An exposed β-strand offers backbone groups that need hydrogen-bond partners, while the aromatic side chains and charged helix beside it call for both nonpolar cover and polar complements. A nanobody (VHH) faces this mixed surface on its target, a Lar family restriction alleviation protein from Enterobacteriaceae.

Target sequence: MSELAKCPDCGQSPSIKVRSRGMNWGSAEIRCSNGCPNWRVGFSFPPGGESAARKDLEKKWKMLVEEAAQ

Starting nanobody: EVQLVESGGGVVQPGRSLRLSCAASGFTIRDYFHHWVRQAPGKGLEWIGNIQTDGSTDYNPSLKSLVTISRDDSTNTLYLQMNSLRAEDTAIYYCARNGYYIGSHGDESNYWGKGTLVTVSS

Modelled complex:
């Protein structure tokens, strides 16, 4: 399991939540486990897209954290 | 008003190629993730792939060698190229826009197009 970057505001590890809803749109979110308001990324995905959604969340989180370090 | 309108479907012979279009209006296509999804007669929805804001694509592994998703930002249009079509590719093909947010910014709403029918038949 790859290690995800920590929240720049509080140093806590992020949490990931991905929910498929059958024939309905699923939801995917990665966010600071401590609830820091700037450190959340989320999106929906159509049926069948959850594996791609999980990869996309981790990519976006990494990019978001890296941009903040600049 | 957000709209997605697919076109380019029809009857094609096995082994041929076909390019579907999805014209977007009411929003800027490059600002969101977009997907192609299909539904064969009597089957559930099957995800084909997506294109992300940066132009990166990801595909259903079972279809990856047969399909390509692209986007033309100047015409606000999404494309699905399909090659080596087979009878099992007969389906209604939909484009879709997902919700997307960072922090407190973004639009959480999802949209489907009306679909375009592709029939692969000799």
């Amino acid at each position: 399991m790859s290690e995800l970057a920590k929240c720049p505001d509080c140093g806590q590890s992020p949490s990931i939540k991905v929910r498929s809803r059958g024939m309905n749109w699923g939801s995917a979110e990665i966010r600071c486990s401590n609830g820091c308001p700037n450190w959340r990324v989320g999106f929906s995905f159509p049926p069948g897209g959850e594996s791609a959604a999980r990869k996309d969340l981790e990519k976006k989180w990494k990019m978001l954290v890296e941009e903040a370090a600049q | 008003e957000v709209q997605l309108v697919e076109s380019g479907g029809g009857v094609v012979q096995p082994g041929r190629s076909l390019r579907l279009s999805c014209a977007a209006s009411g929003f800027t296509i490059r600002d969101y993730f977009h997907h192609w999804v299909r539904q064969a007669p009597g089957k559930g929805l099957e995800w084909i792939g997506n294109i992300q804001t940066d132009g990166s694509t990801d595909y259903n592994p079972s279809l990856k060698s047969l399909v390509t998703i692209s986007r033309d930002d100047s015409t606000n249009t999404l494309y699905l190229q399909m090659n080596s079509l087979r009878a099992e590719d007969t389906a209604i093909y939909y484009c879709a826009r997902n919700g997307y947010y960072i922090g407190s910014h973004g639009d959480e709403s999802n949209y489907w197009g009306k679909g375009t029918l592709v029939t692969v038949s000799s």

Residues are numbered sequentially along each chain, not by an antibody scheme. All structures and binding effects here are computed, and only experiments could confirm them. Each round makes one substitution in the template, the best design so far.

Problem: In CDR3, G103 hydrogen-bonds through its backbone to target R40, including a main-chain pairing. What does G103L do?

Solution: The variant is predicted to bind more weakly, so glycine stays. No reliable structure of the complex emerges, and crowding of the backbone pairing by leucine is only a possibility.

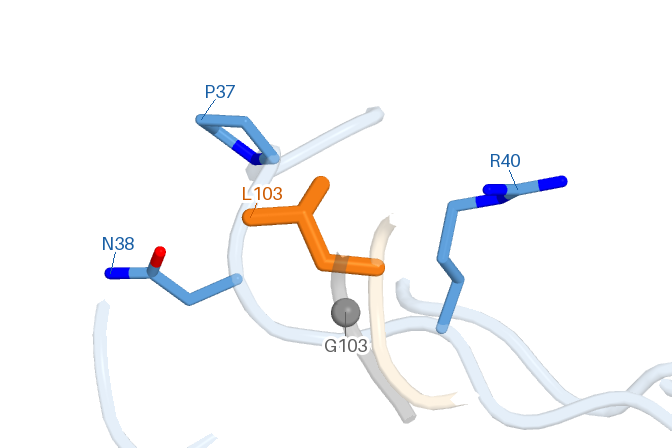
G103L near target P37, N38 and R40, with the old side chain gray, the new one orange and target residues blue. Here and below, any dashes link polar atoms that lie close in one sampled model; the description keeps to bonds found in a majority of the models.

Problem: N110, also in CDR3, lies against target W25 and hydrogen-bonds to target S44. How does N110V fare?

Solution: It is expected to be a weaker binder and is set aside. Its placement is uncertain, but valine's side chain cannot form hydrogen bonds, which may matter beside a serine hydroxyl.

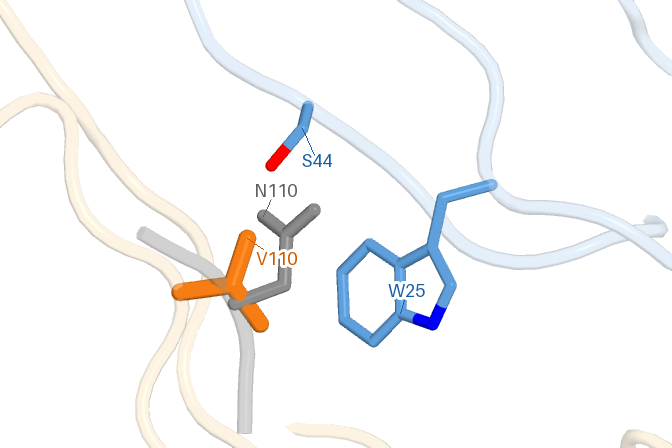
N110V beside target W25 and S44.

Problem: The backbone of CDR3 residue G99 hydrogen-bonds to S44 in the target strand. What follows from G99E?

Solution: Predicted binding is worse, and the template keeps glycine. The complex cannot be modelled with confidence; plausibly, so close a backbone approach leaves little room for a side chain.

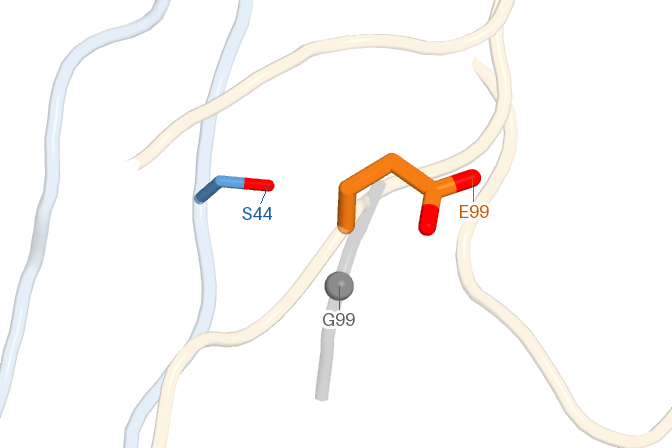
G99E laid onto the template's pose, with target S44.

Problem: G103W puts an indole on the glycine whose backbone meets target R40. How does binding respond?

Solution: This variant is predicted to bind worse and is dropped. As with leucine, there is no dependable pose to interpret, though both results suggest that bulk is unwelcome here.

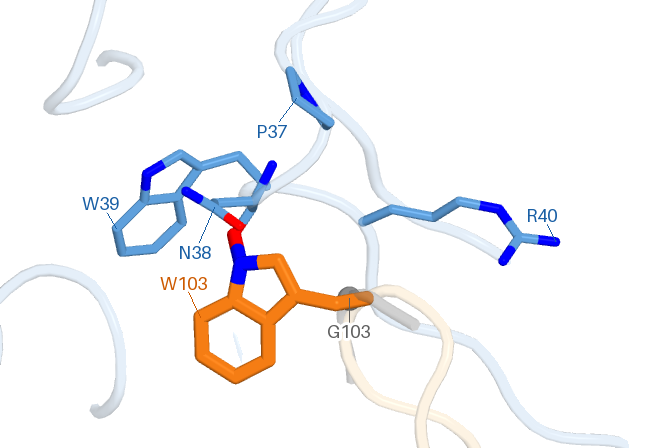
G103W with target P37, N38, W39 and R40.

Problem: N110H replaces the amide that touches target W25 and S44 with an imidazole. What is the effect?

Solution: The variant is predicted to bind more tightly and becomes the template. H110 rests against W25 without the bond to S44. Elsewhere, binder Q52 gains a hydrogen bond to target K59, and binder N98 loses its packing against W25. A compact polar ring may suit the target's indole, although the shifts elsewhere could contribute.

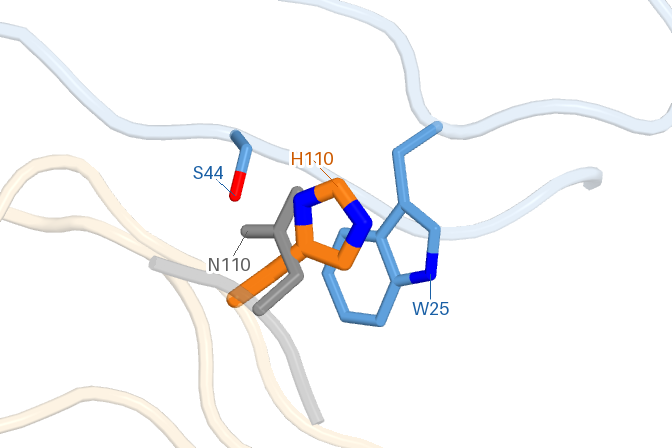
N110H beside target W25 and S44.

Problem: In this template, CDR3 residue Y100 contacts target F43 and K60 and hydrogen-bonds to the lysine. What does Y100M bring?

Solution: The substitution is predicted to be advantageous and is carried forward. M100 keeps the contact with F43 and gives up K60. Flexible methionine may fit the phenyl ring more comfortably, but the contacts alone do not explain the gain.

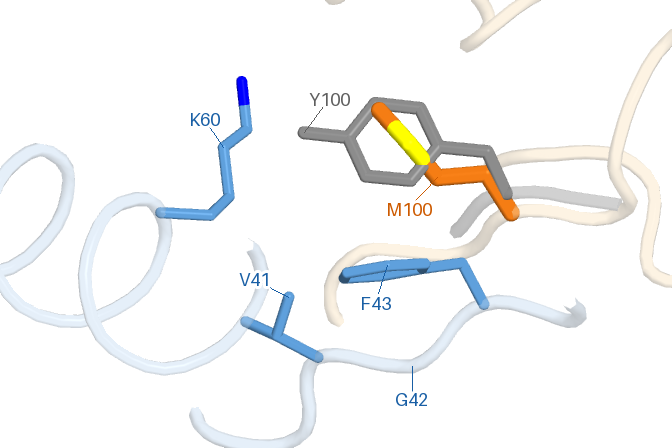
Y100M with target V41, G42, F43 and K60.

Problem: S56 in CDR2 hydrogen-bonds to K59 on the target helix. How does S56V compare?

Solution: The variant is predicted to bind more weakly, so serine remains. Valine only grazes K59, and the likely cost is the loss of a polar partner for the lysine's charged tip.

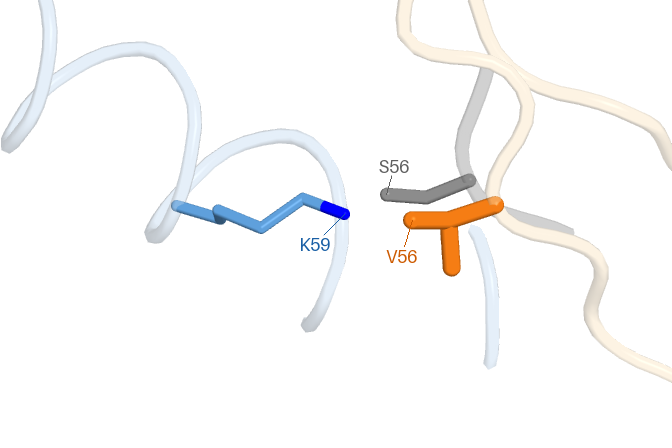
S56V next to target K59.

Problem: G103R adds a long, positively charged side chain where the binder's backbone pairs with target R40. What happens?

Solution: A weaker binder is expected, and the template is unchanged. R103 keeps the main-chain pairing, touches target N38, W39 and L64, and hydrogen-bonds to the N38 backbone. Binder F33 gains contact with target K60, but binder L45, W47 and N50 lose their respective contacts with target P47, A52 and D56. Accommodating arginine may shift the nanobody at the expense of distant interactions.

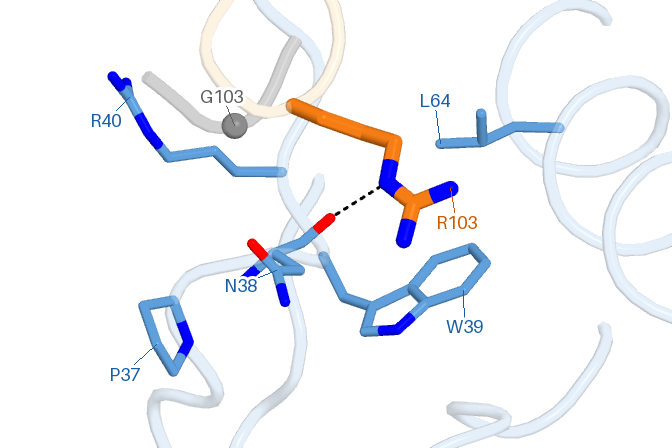
G103R among target P37, N38, W39, R40 and L64.

Problem: Binder H110 sits against target W25. What comes of H110M?

Solution: The variant is predicted to bind far more weakly, and histidine stays. M110 touches target W25 and S44, and binder W47 gains contact with target P46, so the contacts do not account for the drop. Together with valine, it suggests that this position needs polarity.

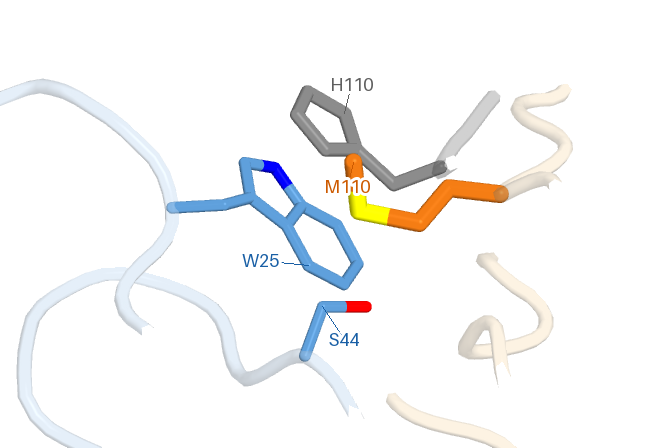
H110M beside target W25 and S44.

Problem: E108 in CDR3 only brushes target R40. What does E108W change?

Solution: It is predicted to be tolerated, with binding about the same, and is not adopted. W108 spreads over target S27, G42, F43 and S44, while binder H110 gains a hydrogen bond to S44. The cost of seating a large ring may offset the added contact.

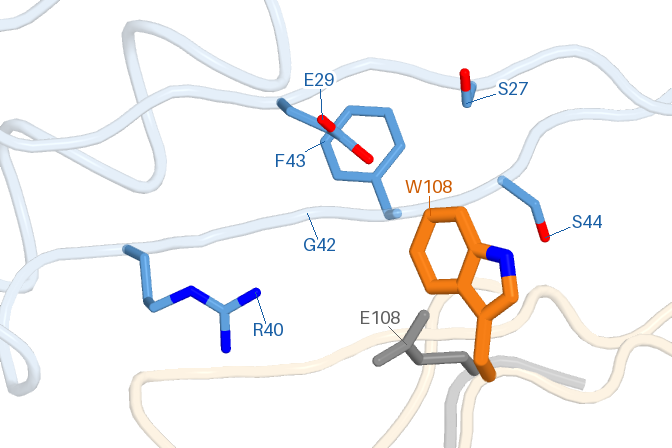
E108W with target S27, E29, R40, G42, F43 and S44.

Problem: H110W enlarges the binder ring that leans on target W25. How does the design fare?

Solution: Predicted binding is much worse, so the template stands. The variant has no trustworthy pose, but an indole may be too large for the space that histidine occupies.

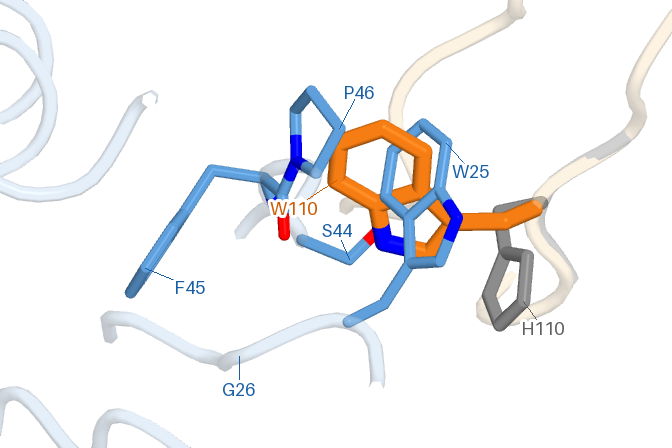
H110W laid onto the template's pose, with target W25, G26, S44, F45 and P46.

Problem: G99M adds an uncharged, flexible side chain to the glycine that bonds with target S44. What is the result?

Solution: The substitution is predicted to be severely damaging, and glycine is retained. M99 preserves the backbone bonds and adds packing against S44, leaving the loss unexplained by contacts. Since glutamate also fares poorly, the loop may depend on glycine's small size or conformational freedom.

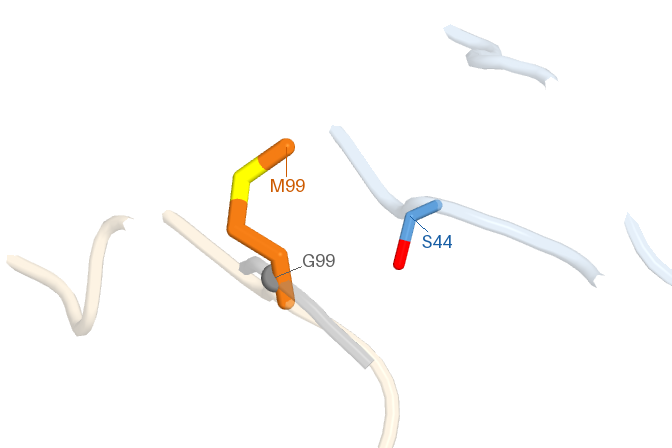
G99M next to target S44.

Problem: CDR3 residue N98 now makes only glancing contact with target W25, F43 and S44. What does N98S do?

Solution: The variant is expected to be a stronger binder and becomes the template. S98 hydrogen-bonds to the S44 backbone. Binder H35 gains contact with target F45, while binder F33 loses contact with target D56. The shorter side chain probably places its polar group at a better distance from the strand.

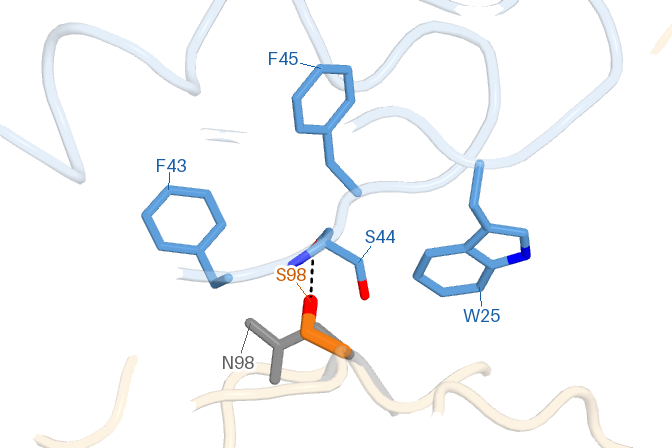
N98S with target W25, F43, S44 and F45.

Problem: Binder S98 hydrogen-bonds to the backbone of target S44. How does S98R compare?

Solution: It is predicted to bind far worse, so serine stays. R98 lies against target F43 and forms a salt bridge with target D56, but loses the S44 bond and approaches the like-charged target K60. Binder F33 trades F43 for D56, binder N50 loses its bond to D56, and binder H35 parts from target F45. The salt bridge apparently cannot repay this disruption.

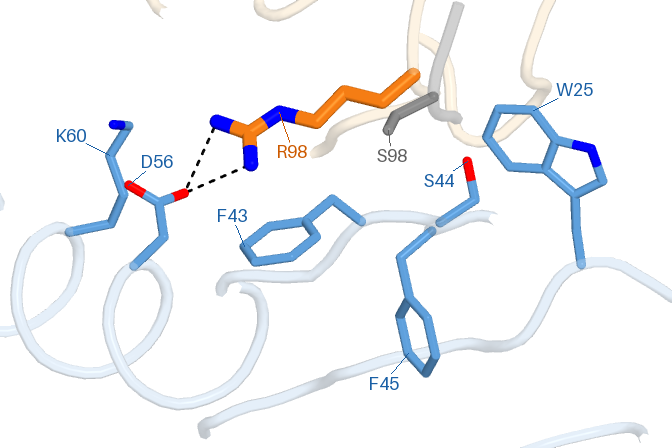
S98R among target W25, F43, S44, F45, D56 and K60.

Problem: H35 in CDR1 nestles against target W25, F45 and P46. What follows from H35T?

Solution: A much weaker binder is expected, and histidine is kept. T35 touches W25 and P46 but not F45. Binder V37, L45 and W47 lose contact with target P46, P47 and G49 respectively, while binder F33 and W47 find new contacts. The smaller residue may let the target loop settle less favorably against the framework.

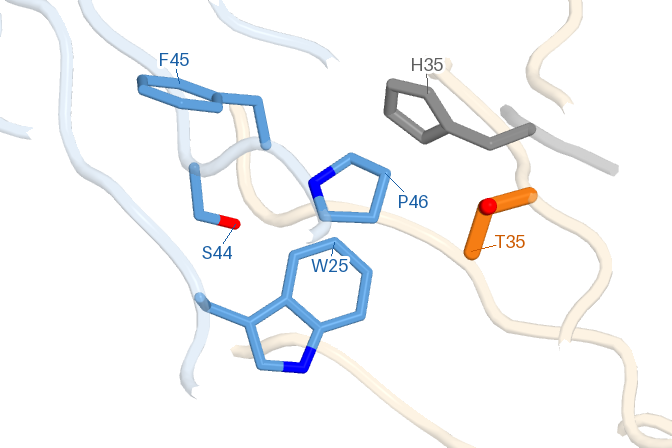
H35T with target W25, S44, F45 and P46.

Problem: H110D exchanges the imidazole resting on target W25 for a carboxylate. What is the effect?

Solution: Predicted binding is essentially unchanged, and the template keeps histidine. D110 both touches and hydrogen-bonds to target W25 and S44. These polar interactions may make up for the missing ring.

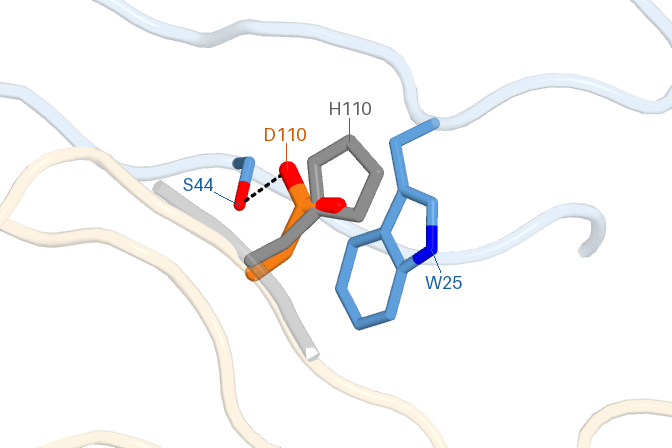
H110D beside target W25 and S44.

The best design overall carries N98S, Y100M and N110H, and is predicted to bind far more tightly than the starting nanobody.

Final sequence: EVQLVESGGGVVQPGRSLRLSCAASGFTIRDYFHHWVRQAPGKGLEWIGNIQTDGSTDYNPSLKSLVTISRDDSTNTLYLQMNSLRAEDTAIYYCARSGMYIGSHGDESHYWGKGTLVTVSS

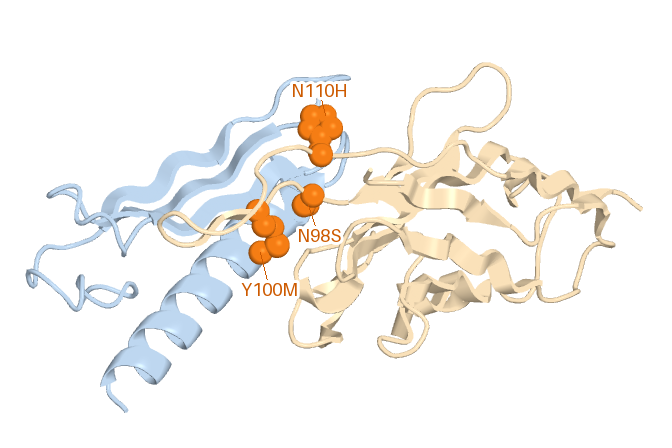
The final complex, with the target pale blue, the binder pale orange and the side chains from N98S, Y100M and N110H as orange spheres.

The predictions favor a CDR3 that runs along the target strand, pairing the backbones of binder G99, Y101 and G103 with target S44, G42 and R40. Glycine is preferred at 99 and 103 over each of the larger residues tried. Alongside, they favor a small hydrogen-bonding serine at binder position 98 and methionine at 100 against target F43, while binder I102 covers target V41 and L64. Binder position 110, facing target W25, does best with a polar side chain of modest size, histidine or aspartate, and poorly with valine, methionine or tryptophan.

Beyond the strand, the modelled interface uses binder H35 and framework residues V37, L45, W47 and W112 to cradle target W25 and the stretch from F45 to G49. CDR2 meets the charged helix with polar groups, pairing binder N50, T53, S56 and D58 with target D56, K60, K59 and K55. The predictions argue against shrinking binder H35 to threonine, making position 56 nonpolar or placing arginine at 98, and more generally against buying local contacts at the expense of the wider fit.